Substitutions in a Minibinder for an Acetolactate Synthase Regulatory Domain

The target was an acetolactate synthase 3 regulatory subunit domain protein from Sphingomonadales. Its binding site comprised a stretch of strand, a neighboring helix and the loop leading into that helix. The binder had 63 residues. Every structure and every effect on binding described here came from a computational prediction, and none was measured.

Target sequence: MSHRLEIDFAMNEGAVLRMIGLVERRGFEVRGIRMTEAGDGRGALALDLRPRDAGRNLGIVAGHLQRLYDVEAVCCFSPEPTQGTVQ

Starting binder sequence: PKKELYIGNDEIEALAEEVKRYRGNREKQKEIVRDFLRRKEPTEKIPDQNLEALLELLIRKAQ

Modelled complex:
């Protein structure tokens, strides 16, 4: 199973650290990092994730990320347990 | 022009092992991460926040 977050954010000091720290504290292991600079002090962060425990909800983490001052938008992508072959 | 930096899991794991070898030596750990980021983006100044974020992740993985 793979999980992914895509985050548009203002590149304030410590923003990336705050986002990665929040994701890790909420039980997702970061397995890949993509950083894109758009100019004008804005950036995009894409994280490839793995839940550390069963039952972790990436949508809840996305909601917490959205409340950060730095964060403009969050999209989350999770495996679909009712449609796939996931046991 | 947009700039992109990608760090995959294999790279994260290799860096974590290297960082683990220098447990207790924060300056050497920073140097390892800085050298890696320089190789990925040789023409760019690396923001301190990106270095610190990556180092924190690597230290957690090295435990």
């Amino acid at each position: 199973m793979s999980h992914r977050l895509e985050i548009d954010f203002a590149m304030n000091e410590g923003a990336v650290l705050r986002m990665i720290g929040l994701v890790e504290r909420r039980g997702f292991e970061v397995r890949g990092i993509r950083m894109t600079e758009a100019g004008d002090g804005r950036g995009a962060l894409a994280l490839d994730l793995r839940p550390r425990d069963a039952g972790r909800n990436l949508g809840i983490v996305a909601g917490h990320l959205q409340r950060l001052y730095d964060v403009e938008a969050v999209c989350c992508f999770s495996p679909e347990p009712t449609q796939g072959t996931v046991q | 022009p947009k700039k992109e930096l990608y760090i995959g899991n294999d790279e994260i794991e290799a860096l974590a092992e290297e960082v683990k070898r220098y447990r207790g030596n924060r300056e050497k750990q920073k140097e390892i991460v800085r050298d890696f980021l320089r190789r990925k983006e040789p023409t760019e100044k690396i923001p301190d926040q990106n270095l610190e974020a990556l180092l924190e992740l690597l230290i957690r993985k090295a435990q």

In the starting model, binder residues K3, L5, I7 and N9 made backbone hydrogen bonds with target residues E37, M35, I33 and R31, respectively, pairing the two chains as in a beta sheet. The binder's third helix lay against target residues V16, L17 and V30. Each step altered the running best, initially this starting design, and was compared with it.

Step 1 changed E to A at position 4 and G to L at position 8, and the binder ended up with far worse predicted binding. E4, in the binder's strand, had packed against target R34 and formed a salt bridge with it, which alanine cannot do. G8, in the following loop, had only grazed target R31. The variant could not be placed on the target with confidence, so its new contacts were unknown, and either substitution could have been responsible.

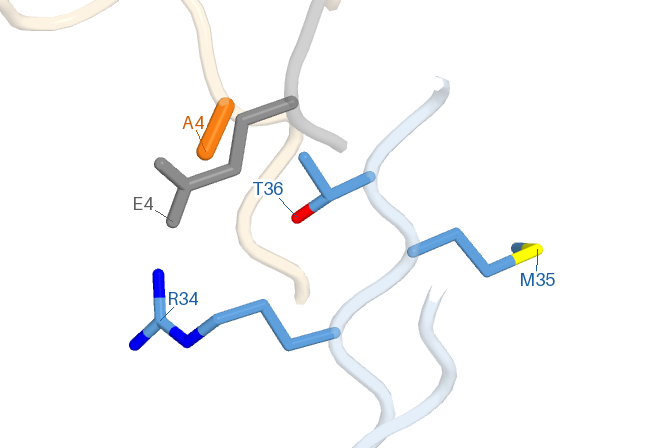
E to A at position 4, overlaid on the earlier pose near target R34, M35 and T36, with the old side chain gray, the new one orange and target residues blue. Each close-up shows one of several predicted models, with close polar atoms joined by dashes; the text goes by what most predictions agree on, which may be fewer bonds.

Step 2 combined K to Q at position 3 with E to P at position 56, which the calculations indicated disfavored complex formation. No reliable arrangement emerged. Binder K3 had held target E37 through a backbone hydrogen bond that glutamine could also make. Binder E56 had rested on target L17 from within the third helix. Because proline lacks the amide hydrogen needed in a helix, it was the likelier cause.

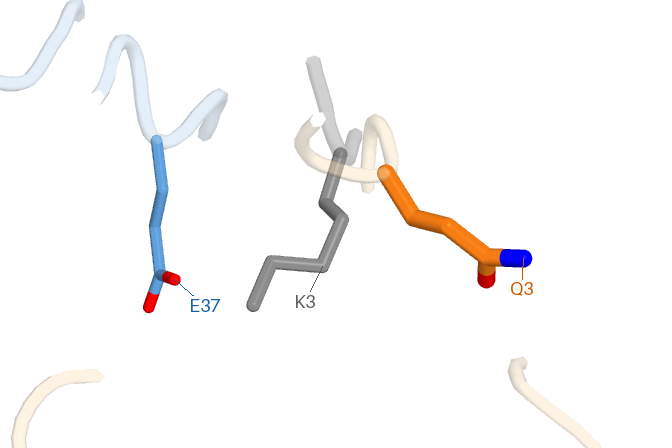
K to Q at position 3, beside target E37.

Carrying G to Y at position 8 alone, the binder in step 3 formed a predicted interaction far weaker than that of the running best, with no dependable docking. The glycine's slight contact with target R31 therefore understated its importance. It lay between binder I7 and N9, both hydrogen-bonded to the target, and probably supplied either a backbone bend or a clearance that a large side chain could not preserve.

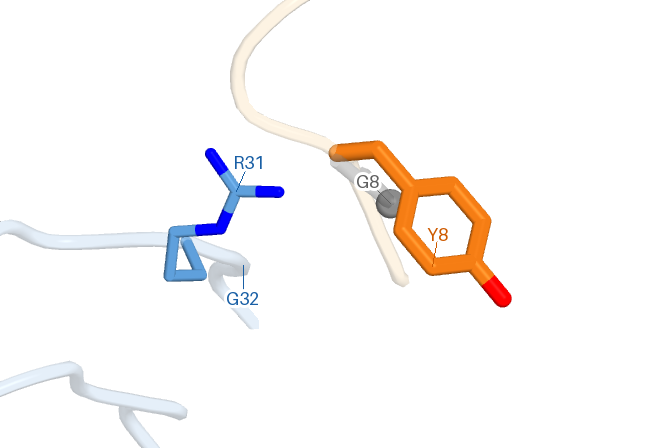
G to Y at position 8, near target R31 and G32.

Step 4 introduced L to W at position 5 and K to N at position 61. By the model's reckoning, this variant was a far weaker binder, and its position was uncertain. Binder L5 had packed on target M35, where tryptophan may have been a poor fit. Binder K61 had formed a salt bridge with target E29, which neutral asparagine cannot replace. The two effects could not be separated.

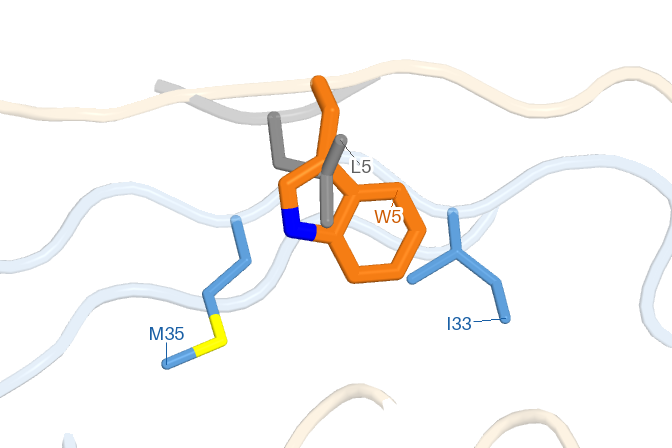
L to W at position 5, near target I33 and M35.

In step 5, the mutant with L to F at position 5 and N to Y at position 9 looked like a step backward in the predictions. Binder N9, at the start of the first helix, had lain against target R31 as well as bonding to its backbone. Asparagine often stabilizes the beginning of a helix, a role tyrosine fills poorly. The phenylalanine might also have fitted target M35 less well than leucine, but no trustworthy structure was available to decide.

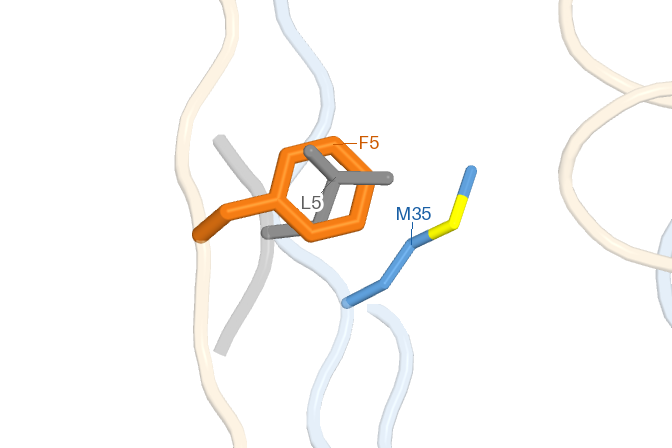
L to F at position 5, beside target M35.

Introducing K to N at position 2 and K to R at position 3 in step 6 gave no appreciable shift in predicted binding. Binder K2 had made no lasting contact, and N2 merely brushed target E37 and A38. Binder R3 kept the backbone hydrogen bond to target E37 and added a salt bridge. Such exposed charge pairs compete with water and often contribute little. The running best was retained.

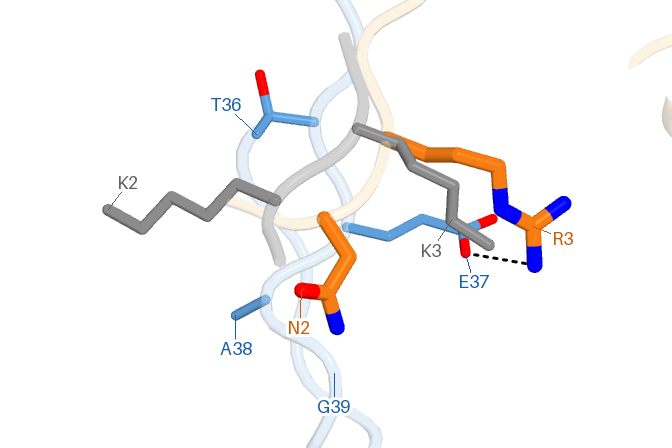
K to R at position 3 and K to N at position 2, near target T36, E37, A38 and G39.

With L to N at position 5 and E to P at position 56, the binder in step 7 ended up binding far worse in the model, which found no convincing placement. Polar asparagine was a poor chemical match for target M35, and proline again threatened the helix over target L17. Aromatic and polar replacements had now both accompanied losses at position 5, suggesting a preference for leucine, although none was tested alone.

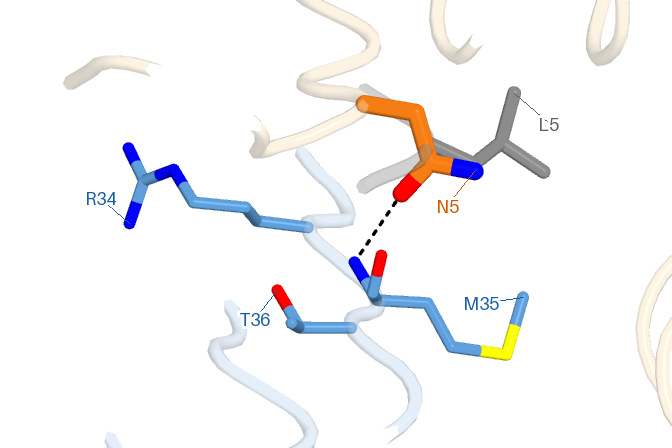
L to N at position 5, near target R34, M35 and T36.

For step 8, the calculations indicated that I to N at position 12 with R to L at position 60 strongly disfavored complex formation. The bound geometry was unresolved. Binder I12, in the first helix, had packed against target R31, whose long side chain offers a nonpolar stem. Binder R60 had only skimmed target E24. Loss of hydrophobic packing was a plausible explanation, as was loss of attraction to that glutamate.

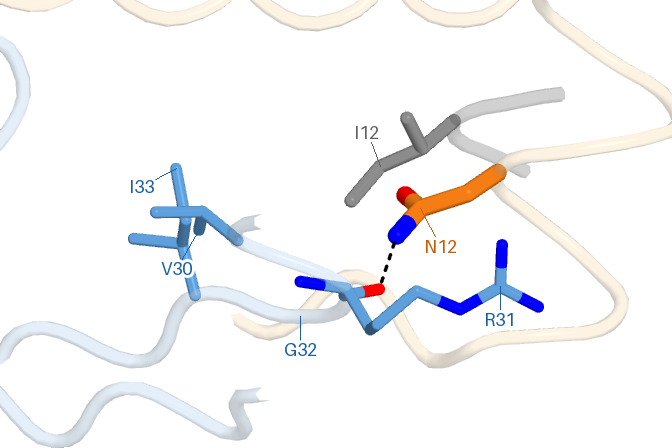
I to N at position 12, near target V30, R31, G32 and I33.

Carrying only L to Q at position 57, the binder in step 9 formed a much weaker modelled interaction than the running best and had no well-defined place on the target. L57 had reached from the third helix to target V30. Glutamine is similar in size but ends in a polar amide, so the result suggested that this contact needed a hydrophobic side chain.

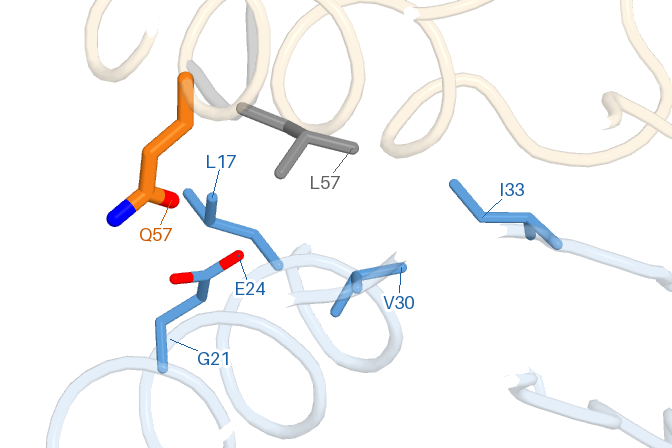
L to Q at position 57, among target L17, G21, E24, V30 and I33.

Step 10 paired E to I at position 56 with K to L at position 61, and the model reckoned the variant a far weaker binder. Isoleucine might have been expected to suit target L17, but its branched side chain is less favorable in a helix than that of glutamate. Leucine removed the charge that had paired with target E29, a loss shared with step 4. The new contacts could not be established.

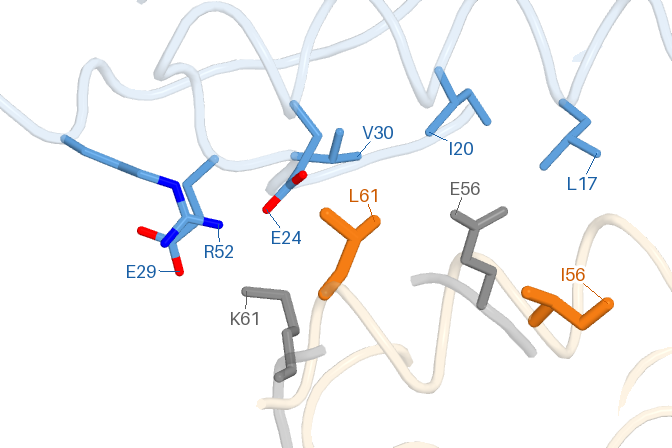
K to L at position 61 and E to I at position 56, near target L17, I20, E24, E29 and V30.

In step 11, the mutant with K to E at position 3 and Q to E at position 49 looked like a predicted setback, without a credible bound structure. Binder Q49, in the third helix, had packed on target V16 and hydrogen-bonded to the backbone of target N12, A15 and V16. Glutamine can both donate and accept hydrogen bonds, whereas charged glutamate only accepts them and is costly to bury. This probably mattered more than the change at position 3, whose hydrogen bond to target E37 used the backbone.

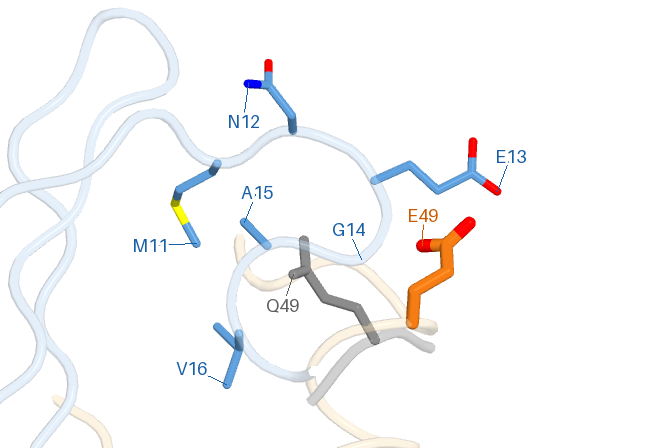
Q to E at position 49, beside target residues M11 through V16.

Introducing G to W at position 8 and R to N at position 60 in step 12 brought a large decline in predicted binding and left the docking uncertain. Both original residues had made only glancing contacts, with target R31 and E24 respectively. Step 3 had shown that a bulky residue at position 8 could suffice for such a decline, so little could be concluded about position 60.

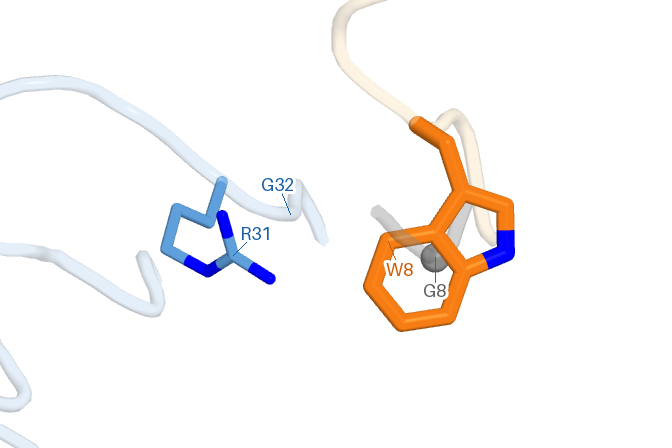
G to W at position 8, near target R31 and G32.

With Y to L at position 6 and Q to L at position 49, the binder in step 13 ended up with worse predicted binding and no secure orientation. Binder Y6 had packed against target R34, and an aromatic ring suits arginine's flat, charged end better than leucine does. At position 49, leucine could not reproduce the side-chain hydrogen bonds to the target backbone. Either loss might have explained the result.

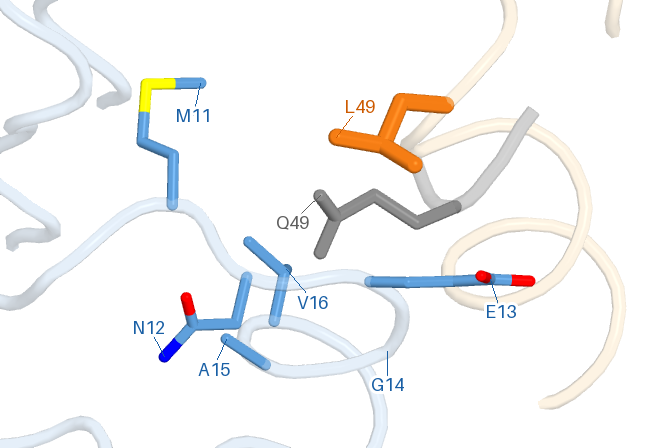
Q to L at position 49, overlaid on the earlier pose beside target residues M11 through V16.

For step 14, the calculations indicated that R to E at position 34 of the binder favored complex formation. This residue, in the second helix, made no persistent target contact before or after. Elsewhere, binder I12 and L57 gained packing on target I33, while binder Q49 lost its hydrogen bond to target A15. The charge reversal may have adjusted the binder's fold or its overall electrostatics, but the contacts did not establish a cause. The variant became the running best.

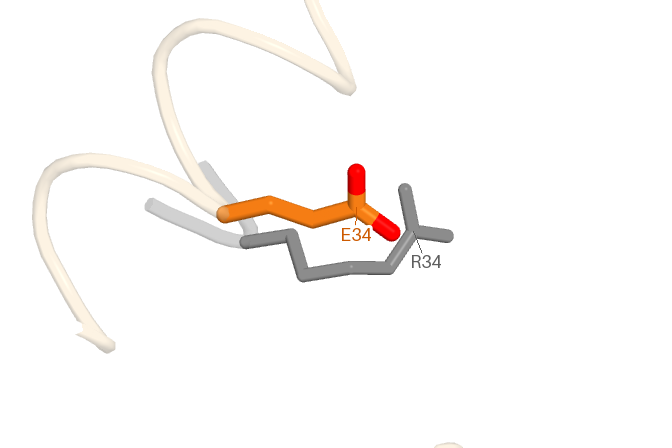
R to E at binder position 34, with no target residue near enough to be drawn.

Carrying K to R at position 28 and P to F at position 47, the binder in step 15 formed a far stronger predicted interaction than the running best. Position 28, in the second helix, stayed clear of the target. P47, in the third helix, had grazed target E37, whereas F47 had no regular contact. Binder T43, however, gained a hydrogen bond and packing with target E37, and binder K45 came to rest on target M11. Binder K2, E4 and Y6 lost packing on target T36, R34 and I33, respectively. Replacing proline may have reshaped the start of the helix, though neither substitution could be credited alone. Both were carried forward, together with binder E34.

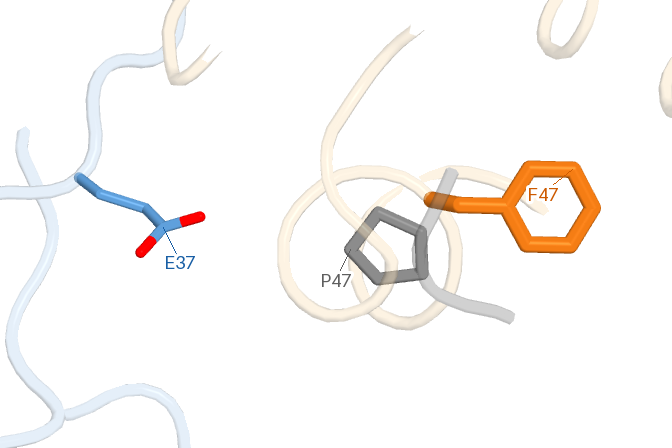
P to F at position 47, near target E37.

Step 16 changed K to D at position 3, and by the model's reckoning the variant was about as good a binder as the running best. D3 kept both the backbone hydrogen bond and the packing with target E37, despite placing like charges near each other. This supported the view that the position contributed mainly its backbone. The substitution was not kept.

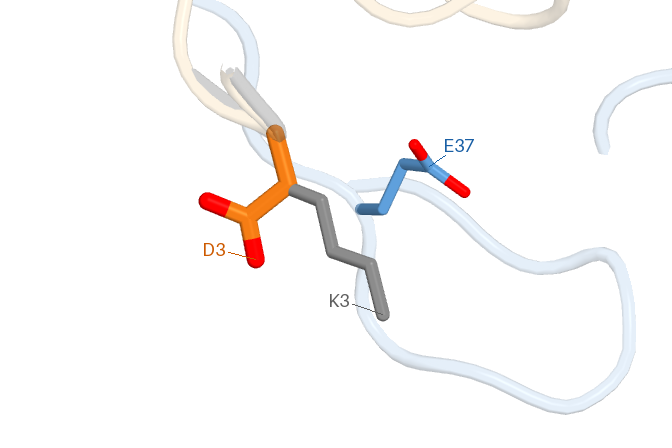
K to D at position 3, beside target E37.

In step 17, the mutant with K to S at position 3 and L to I at position 54 looked essentially unchanged in predicted binding. Serine preserved the same contacts with target E37. At position 54, in the third helix, isoleucine touched target I33 as lightly as leucine had, consistent with a conservative exchange at a marginal contact. The running best stood.

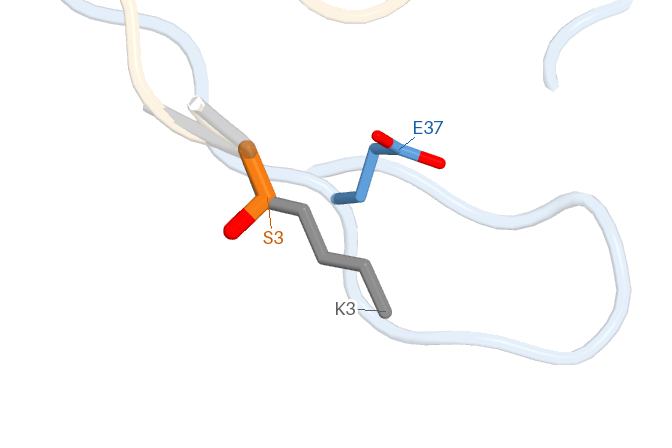
K to S at position 3, beside target E37.

Introducing E to W at position 4 and N to D at position 9 in step 18 produced a steep decline in predicted binding, and the complex could not be modelled confidently. Binder E4 had formed its salt bridge with target R34 and packed on target T36. Tryptophan, like alanine in step 1, removed that charge. Aspartate might have suited target R31, so the lost salt bridge was an appealing explanation, but an effect at position 9 could not be excluded.

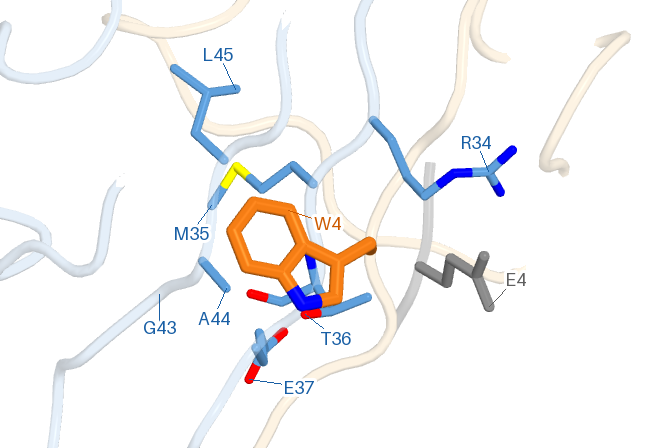
E to W at position 4, overlaid on the earlier pose near target R34, M35, T36 and E37.

The best design overall was that of step 15, with K to R at position 28, R to E at position 34 and P to F at position 47. Its interface was modelled with confidence, and it was predicted to bind far better than the starting design.

Final binder sequence: PKKELYIGNDEIEALAEEVKRYRGNRERQKEIVEDFLRRKEPTEKIFDQNLEALLELLIRKAQ

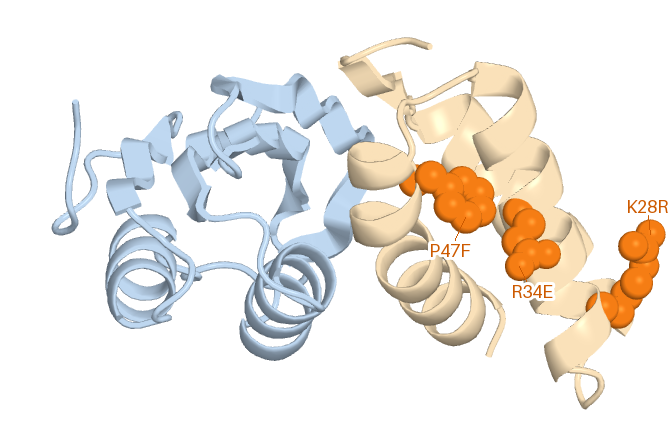
The final complex, with the target pale blue, the binder pale orange and the side chains that differ from the start shown as orange spheres.

For this target, the predictions favored backbone pairing of binder positions 3, 5, 7 and 9 with target E37, M35, I33 and R31. Position 3 accepted positive, negative and small polar side chains. The clearest preferences, each tested alone, were for glycine over tyrosine at position 8 and for leucine over glutamine at position 57, against target V30 and E24. Paired substitutions suggested, less firmly, keeping binder E4 and Y6 against target R34, L5 opposite target M35, N9 and I12 against target R31, the amide of Q49 at the target backbone around N12 and V16, and the positive charge of K61 near target E29. In the best model, binder T43, K45 and I46 also covered target E37, M11 and M35, while binder A53 and E56 lay on target L17.

The predictions argued against bulk at position 8, polarity at position 57 and, probably, proline at position 56 or removal of the salt bridges at positions 4 and 61. They favored preserving the existing contact residues while exploring positions with little or no target contact in the second helix and at the start of the third, where the predicted gains arose.